Side-chain preferences of a minibinder against a Steroidobacter VapC toxin

A loop tryptophan, followed directly by a proline and flanked by helices, marks the site studied here on the VapC family ribonuclease toxin of a Steroidobacter toxin–antitoxin system. All structures and binding effects described below are predicted by computation, and none has been measured.

Target sequence: MKGYLLDVNVLIALAWPNHTEHERVQEWFAKERAKGWATCLVTQLTFIRVSSNATFPYHVSPSVAQRYLSEITSLPDHSFWAEPTYGYAHQAFGRTMPNTSTHLSVTDGYLATLALIHGGRLATLDTQLPRVYDSAVLV

Starting minibinder, 81 residues: DDDDDDDDDVRALYRAIKDLFESIGEKSGRSAFGEAMVPMLERVLEESRDDGLSAEERIEALARLAPRALSFFYRFFLPRR

A model of the two together, with the target as the first chain:
């Protein structure tokens, strides 16, 4: 097992101590981080976008969010999981998307498939994802 | 009267936590930690005032947050123990 791709909701909860799920996610991470953990372009971009949204209690500027993300991902047990050639146009992403999926589930399907491609799992706070994707695990 | 002194206590605690976060970040070479945590502290300070919390409640909110952030910092960035 190549470890966990952290869904954005896990990464946000871990990184921001004032997040309501922070302690839950930190405890899970302490137990599981030794297996390896990863981010990808989509989770990194969304982390910066969410962390710089003024409607959230952990709002900072985009530049501060980027520098904080850079420090978080500089640890030796972090891996960056790149998409395959052609990115989301790659056929594996289309084949794993459920027929019942909507525009609201597109990113979830992408992350679950990317984790599978890298031989790992998607760690998420979304209780529904493990019901849809074998590669997803609830934190 | 007592409210003014209590507001001074809230600001003093905020400043102490801010200085701690900045110092730990600087000394560890993790300066972005301080850059991120200080605005987060300021949000807690602003929200607790806007929610109408007493000075004691505001002190408690800050005092709860600081150990969480420190525990995260040491467990996440300095896992050598």
């Amino acid at each position: 097992m190549k470890g966990y791709l952290l869904d954005v909701n896990v990464l946000i909860a871990l990184a921001w101590p004032n997040h309501t799920e922070h302690e839950r996610v930190q405890e899970w991470f302490a137990k599981e981080r030794a297996k390896g953990w990863a981010t990808c372009l989509v989770t990194q971009l969304t982390f910066i976008r969410v962390s710089s949204n003024a409607t959230f209690p952990y709002h900072v500027s985009p530049s501060v969010a980027q520098r904080y993300l850079s420090e978080i991902t500089s640890l030796p047990d972090h891996s960056f999981w790149a998409e395959p050639t052609y990115g989301y146009a790659h056929q594996a992403f289309g084949r794993t998307m459920p027929n019942t999926s909507t525009h609201l589930s597109v990113t979830d399907g992408y992350l679950a498939t990317l984790a599978l491609i890298h031989g790992g799992r998607l760690a998420t706070l979304d209780t529904q994802l493990p019901r849809v994707y074998d590669s997803a695990v609830l934190v | 009267d007592d409210d003014d002194d209590d507001d001074d206590d809230v600001r003093a605690l905020y400043r102490a936590i801010k200085d701690l976060f900045e110092s730990i970040g600087e000394k560890s070479g993790r300066s972005a930690f301080g850059e991120a945590m200080v605005p987060m502290l300021e949000r807690v300070l602003e929200e607790s005032r806007d929610d109408g919390l007493s000075a004691e409640e505001r002190i408690e909110a800050l005092a709860r947050l600081a150990p969480r952030a420190l525990s995260f910092f040491y467990r996440f960035f300095l896992p050598r123990r």

The binder's second helix lies across target Trp16, Tyr68 and Glu71, while its third brings phenylalanines and arginines to a surface that includes target Leu14, His22 and Phe29. Each round alters the best design so far, called the parent, and is compared with it.

Round 1. Pro39Val replaces a second-helix proline that touches target Val60. The variant scores above the starting design and becomes the parent. Valine keeps that contact, and binder Ala32 and Phe33 now meet target Tyr68. Restoring the backbone NH that proline lacks may let the helix settle more regularly against the target.

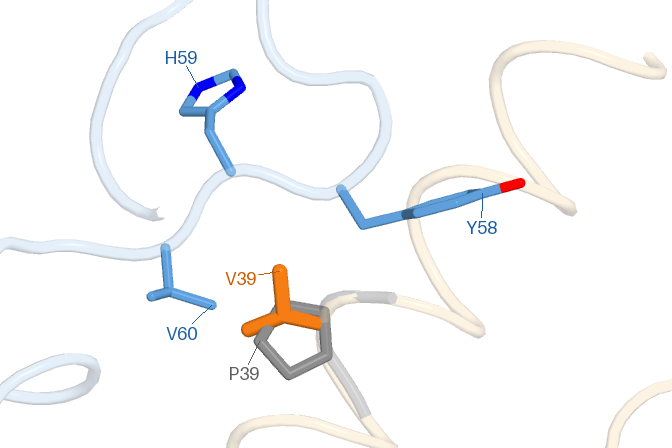
Pro39Val beside target Tyr58, His59 and Val60, with the old side chain gray, the new one orange and target residues blue. Each close-up shows one of several predicted models, with close polar atoms joined by dashes; the description keeps to bonds found in a majority of the models.

Round 2. Arg30Leu changes a binder loop residue resting against target Glu71. The calculation disfavors it, and the parent stands. Leucine still reaches the glutamate, but a pure hydrocarbon is probably a poorer neighbor for a carboxylate than a side chain bearing a polar group.

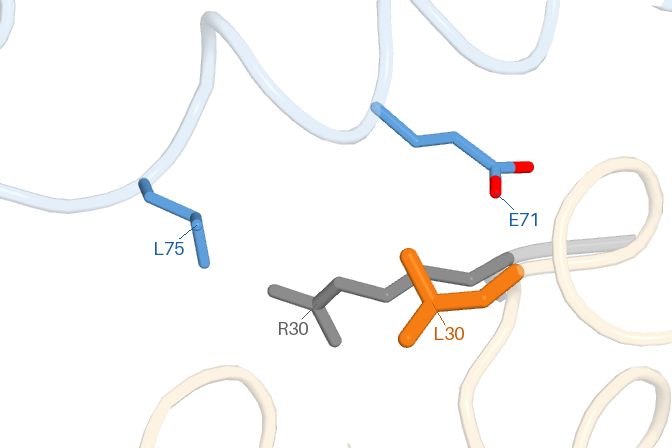
Arg30Leu near target Glu71 and Leu75.

Round 3. Ser31Asn, Phe72Val and Phe76Tyr are made together. Binder Ser31 has a backbone hydrogen bond to target Glu71; in the third helix, Phe72 covers target Leu14, Ala15, Pro17 and His22, and Phe76 sits among target Leu14, Phe29, Trp37, Ile72 and Leu75. The combination ranks far worse. Asn31 preserves the bond, but Val72 retains only Pro17, and Tyr76 leaves Trp37, Ile72 and Leu75 while bonding to the Leu14 backbone. Lost nonpolar contact is the likely cause, although it cannot be assigned to one substitution.

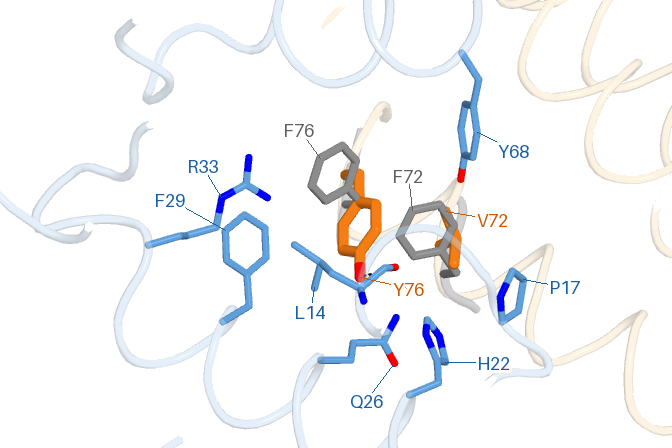
Phe76Tyr and Phe72Val among target Leu14, Pro17, His22, Gln26 and Phe29.

Round 4. Phe76Ser alone alters the residue in the hydrophobic cluster around target Phe29 and Trp37. It is predicted to be severely damaging. Serine keeps only the backbone hydrogen bond to target Arg33, which suggests that the value of this position lies in burying the ring.

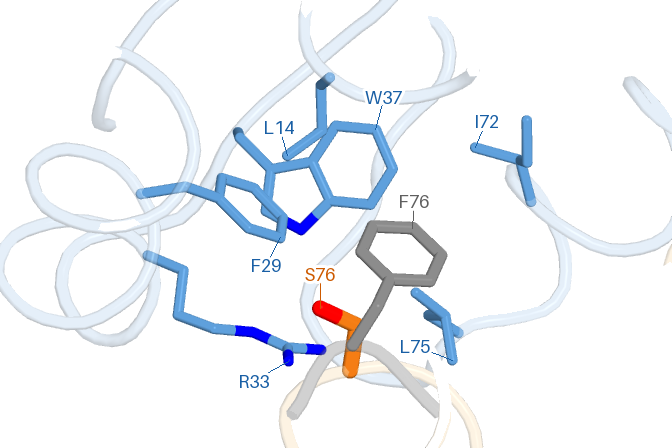
Phe76Ser with target Leu14, Phe29, Arg33, Trp37, Ile72 and Leu75.

Round 5. Ala32Leu enlarges a second-helix residue adjoining target Arg67, Tyr68 and Glu71. The substitution is tolerated, without predicted gain, and is not retained. Leucine loses Tyr68; binder Arg30 gains a salt bridge to target Glu71, while binder Ser31 and Arg43 lose hydrogen bonds. These shifts may roughly cancel.

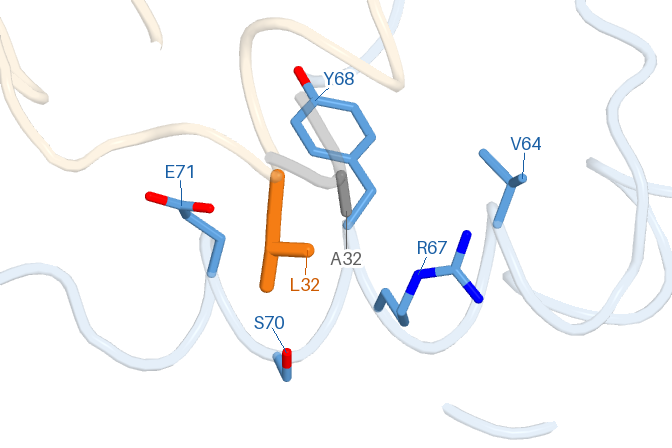
Ala32Leu beside target Arg67, Tyr68 and Glu71.

Round 6. Arg30His, Phe72Trp and Phe77Tyr alter, respectively, the residue beside target Glu71, the ring between target Leu14 and His22, and a ring touching target Glu71, Ile72 and Leu75. This design scores far below the parent. His30 stays against Glu71, whereas Trp72 and Tyr77 form hydrogen bonds to target Tyr68 and Glu71 but give up Pro17 and Ile72. The new polar contacts may not repay the disturbed packing, though the individual effects are unresolved.

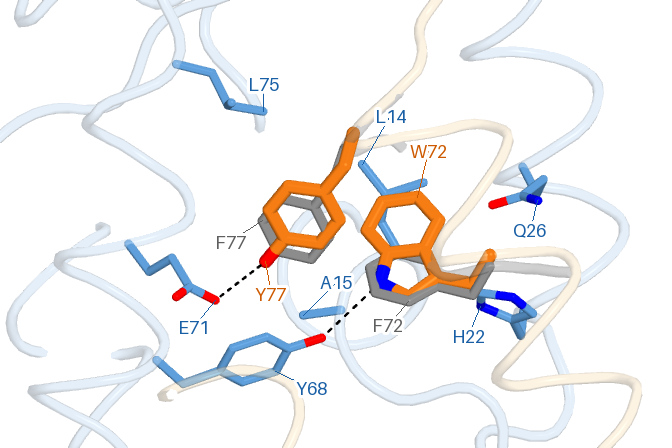
Phe72Trp and Phe77Tyr with target Leu14, His22, Tyr68, Glu71 and Leu75.

Round 7. Phe33Trp, Met37Glu and Pro79Gln replace residues that lie, in turn, against target Tyr68, the Trp16–Pro17 pair and Arg33. The calculation strongly disfavors the set. The variant cannot be placed reliably on the target, so its contacts are unknown. A carboxylate facing nonpolar rings, or crowding by the larger Trp33, could plausibly contribute.

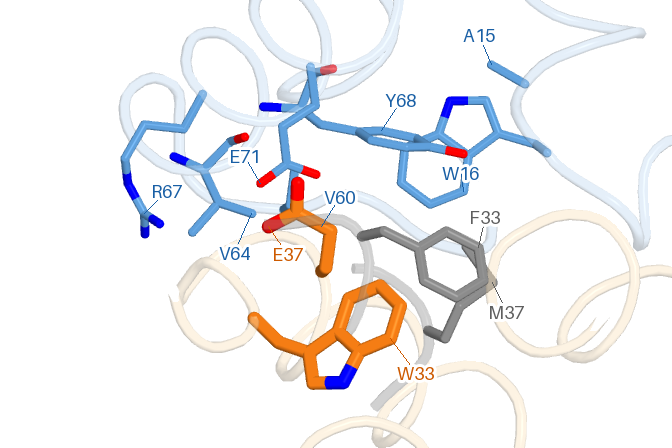
Met37Glu and Phe33Trp, overlaid on the parent's pose, near target Trp16, Tyr68 and Glu71.

Round 8. Phe72Asn puts a small amide in place of the ring contacting target Leu14, Ala15, Pro17 and His22. The variant ranks far worse than the parent. Asparagine bonds to the Leu14 backbone but packs only against Pro17 and His22, and binder Arg75 loses its salt bridge to target Glu27. A hydrogen bond apparently cannot replace the surface that the ring covers.

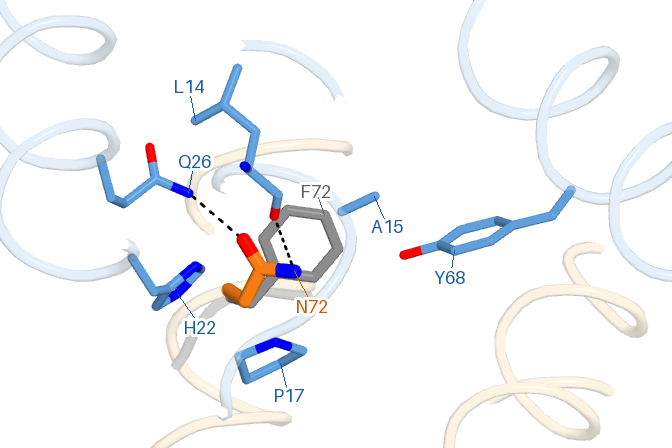
Phe72Asn among target Leu14, Ala15, Pro17 and His22.

Round 9. Arg43Lys, Phe72Leu and Arg75Ala change that same ring and two arginines. Binder Arg43 touches target Tyr58 and bonds to His59, while binder Arg75 lies along target Gln26 and pairs with Glu27. The predicted damage is large. Lys43 lacks the His59 bond and Ala75 the salt bridge, although Leu72 keeps the ring's partners. Either the lost polar links or leucine's different shape could be responsible.

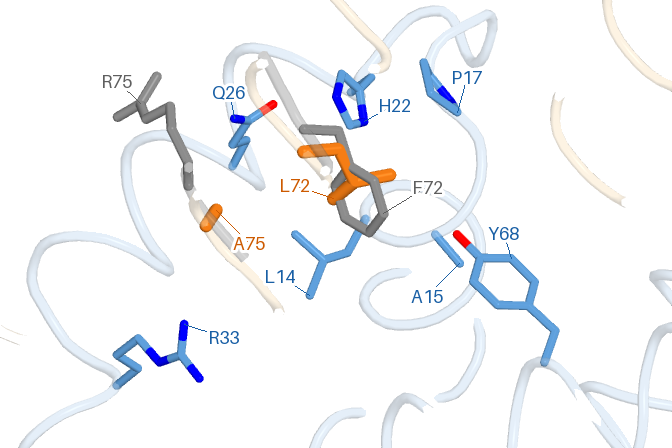
Phe72Leu and Arg75Ala with target Leu14, His22, Gln26 and Arg33.

Round 10. Arg43His, Leu65Phe and Ser71Asp affect the arginine at target Tyr58 and His59, a third-helix leucine against target Asn18, and a serine that only grazes target Gln26. The calculation favors this variant, and all three substitutions pass into the parent. His43 and Phe65 keep contact with Tyr58 and Asn18, Asp71 forms a hydrogen bond to Gln26, and binder Ser31 gains one to target Arg67. A carboxylate suits the glutamine amide and may help, but its share is not isolated.

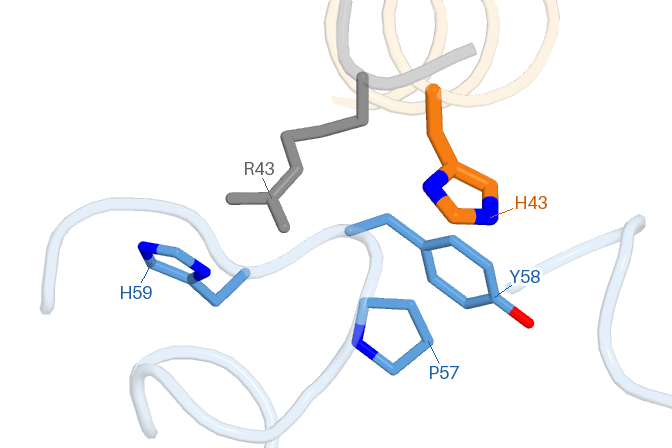
Arg43His beside target Pro57, Tyr58 and His59.

Round 11. Ala16Arg falls in the binder's first helix, where the alanine makes no persistent contact with the target. The ranking is essentially unchanged, and alanine stays. Arginine finds no lasting partner either, which presumably explains the indifference.

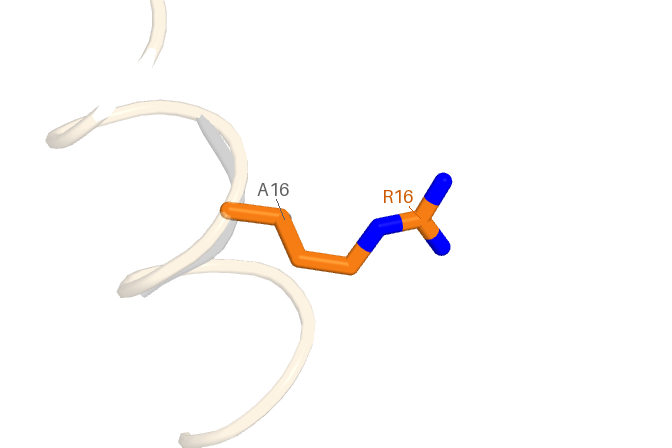
Ala16Arg, with no target residue near enough to be drawn.

Round 12. Arg30Tyr returns to the loop residue beside target Glu71. It scores level with the parent and is not adopted. Tyrosine maintains the contact, with small gains and losses along the second helix. Set against the leucine result, this suggests that a polar group suffices here without a positive charge.

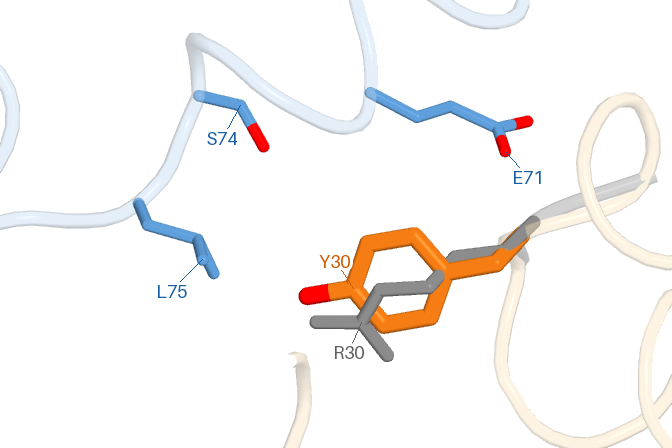
Arg30Tyr near target Glu71, Ser74 and Leu75.

Round 13. Phe72Gln introduces a longer amide where the ring meets target Leu14, Ala15, Pro17 and His22. The design scores below the parent. Glutamine hydrogen-bonds to the target's Leu14 backbone and to His22, Gln26 and Tyr68, yet forfeits nonpolar contact with Leu14 and Ala15, and binder Asp71 loses its bond to Gln26. Its reach may explain a milder penalty than asparagine's, although the parents differ.

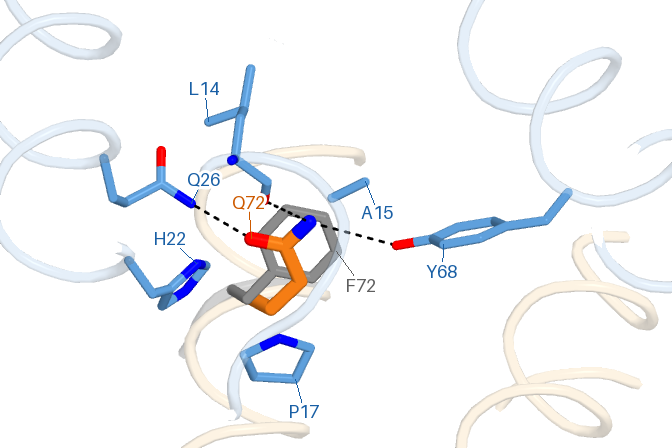
Phe72Gln among target Leu14, His22, Gln26 and Tyr68.

Round 14. Glu26Arg, Met40Asn and Glu42Gly replace two glutamates without steady target contacts and a second-helix methionine spanning target Trp16, Pro17, Asn18 and Tyr58. Together they are predicted to be advantageous and are carried forward. Asn40 stays against Trp16 and Tyr58 and bonds to the Tyr58 backbone, while binder Met37 regains Trp16 and binder Arg30 bonds to target Ser74. The amide may suit this loop's backbone, though the accompanying removal of negative charge could also matter.

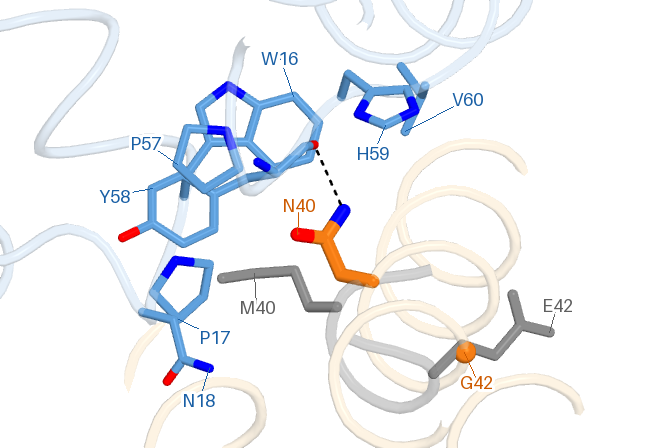
Met40Asn and Glu42Gly with target Trp16, Pro17, Asn18 and Tyr58.

Round 15. Phe33Leu, Asn40Lys and Phe77Tyr alter the ring against target Tyr68, the asparagine bonded to target Tyr58, and the ring over target Glu71 and Ile72. The variant falls far below the parent. No dependable arrangement of the complex emerges, so contacts cannot explain the loss or distinguish among the substitutions.

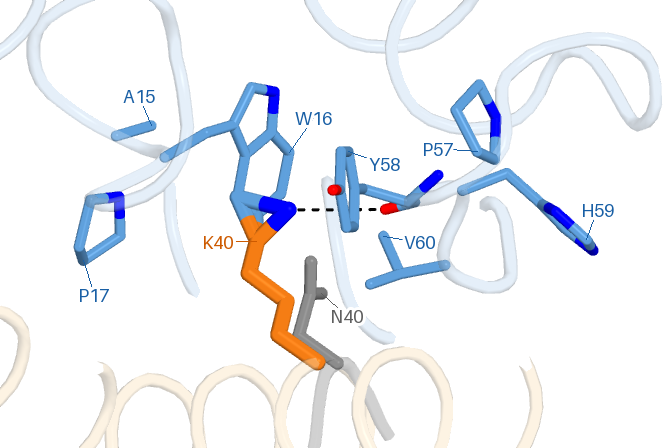
Asn40Lys near target Trp16, Pro17 and Tyr58.

Round 16. Glu35Asp, Asn40Glu and Pro79Glu change the salt-bridge partner of target Arg67, the amide between target Trp16 and Tyr58, and the loop proline against target Arg33. They are heavily disfavored by the calculation. Asp35 keeps its bridge, but Glu40 loses the Tyr58 backbone bond, Glu79 scarcely reaches Arg33, and binder Arg75 no longer pairs with target Glu27. Placing a charge against aromatic rings may be part of the cost.

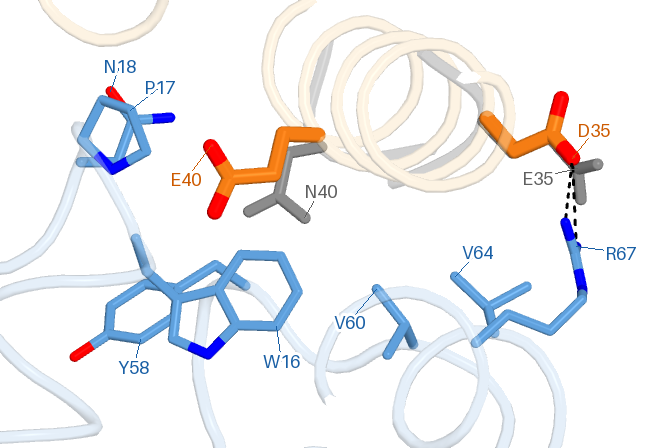
Asn40Glu and Glu35Asp with target Trp16, Tyr58 and Arg67.

Round 17. Arg68Glu, Phe72His and Arg75Gly all lie in the third helix, where the old residues respectively bond to target Asn18, cover target Leu14 and its neighbors, and pair with target Glu27. The set ranks worse and is discarded. Glu68 merely brushes target Pro17, and Gly75 keeps only its backbone bond to target Arg33. His72 bonds to target Tyr68 and the Leu14 and Ala15 backbones, which seemingly fails to offset the lost arginine contacts and Leu14 packing.

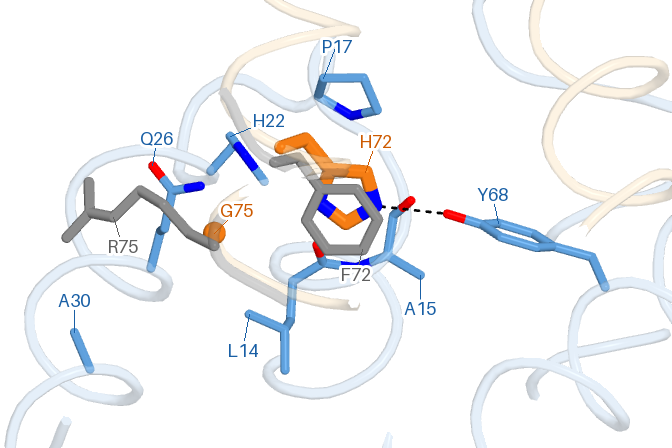
Phe72His and Arg75Gly with target Leu14, Ala15, His22, Gln26 and Tyr68.

The best design is that of round 14, which ranks far better than the start and has a confidently predicted interface. It carries Glu26Arg, Pro39Val, Met40Asn, Glu42Gly, Arg43His, Leu65Phe and Ser71Asp.

Final sequence: DDDDDDDDDVRALYRAIKDLFESIGRKSGRSAFGEAMVVNLGHVLEESRDDGLSAEERIEALARFAPRALDFFYRFFLPRR

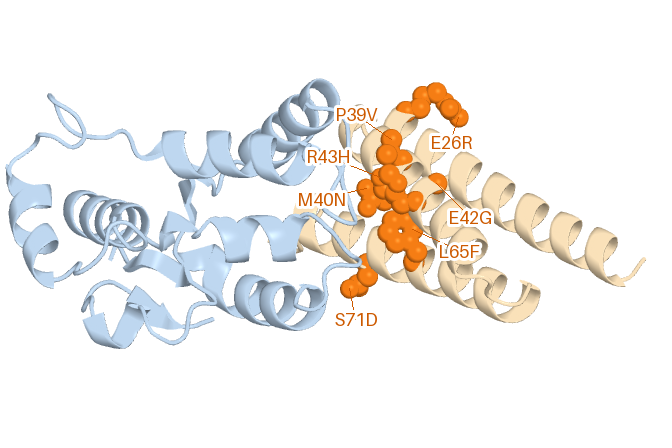
The final complex, with the target pale blue, the binder pale orange and side chains that differ from the start as orange spheres.

The predictions most clearly favor phenylalanine at binder positions 72 and 76, the first against target Leu14, Ala15, Pro17 and His22, and the second in the cluster around target Phe29 and Trp37. Smaller polar replacements are disfavored even when they add hydrogen bonds. In the second helix, valine is preferred to proline at position 39, opposite target Val60.

Evidence for the remaining interface comes largely from grouped substitutions and is less certain. The favored designs keep nonpolar Phe33, Met37 and Phe77 against target Tyr68, Trp16 and Ile72. Around these, the best design places neutral Asn40 and His43 by target Tyr58, Asp71 by target Gln26, and Glu35, Arg68 and Arg75 opposite target Arg67, Asn18 and Glu27. Binder position 30 accepts arginine or tyrosine more readily than leucine. The calculations argue against combinations that put charge at positions 37 or 40, remove Arg75, or resize or hydroxylate the interface phenylalanines.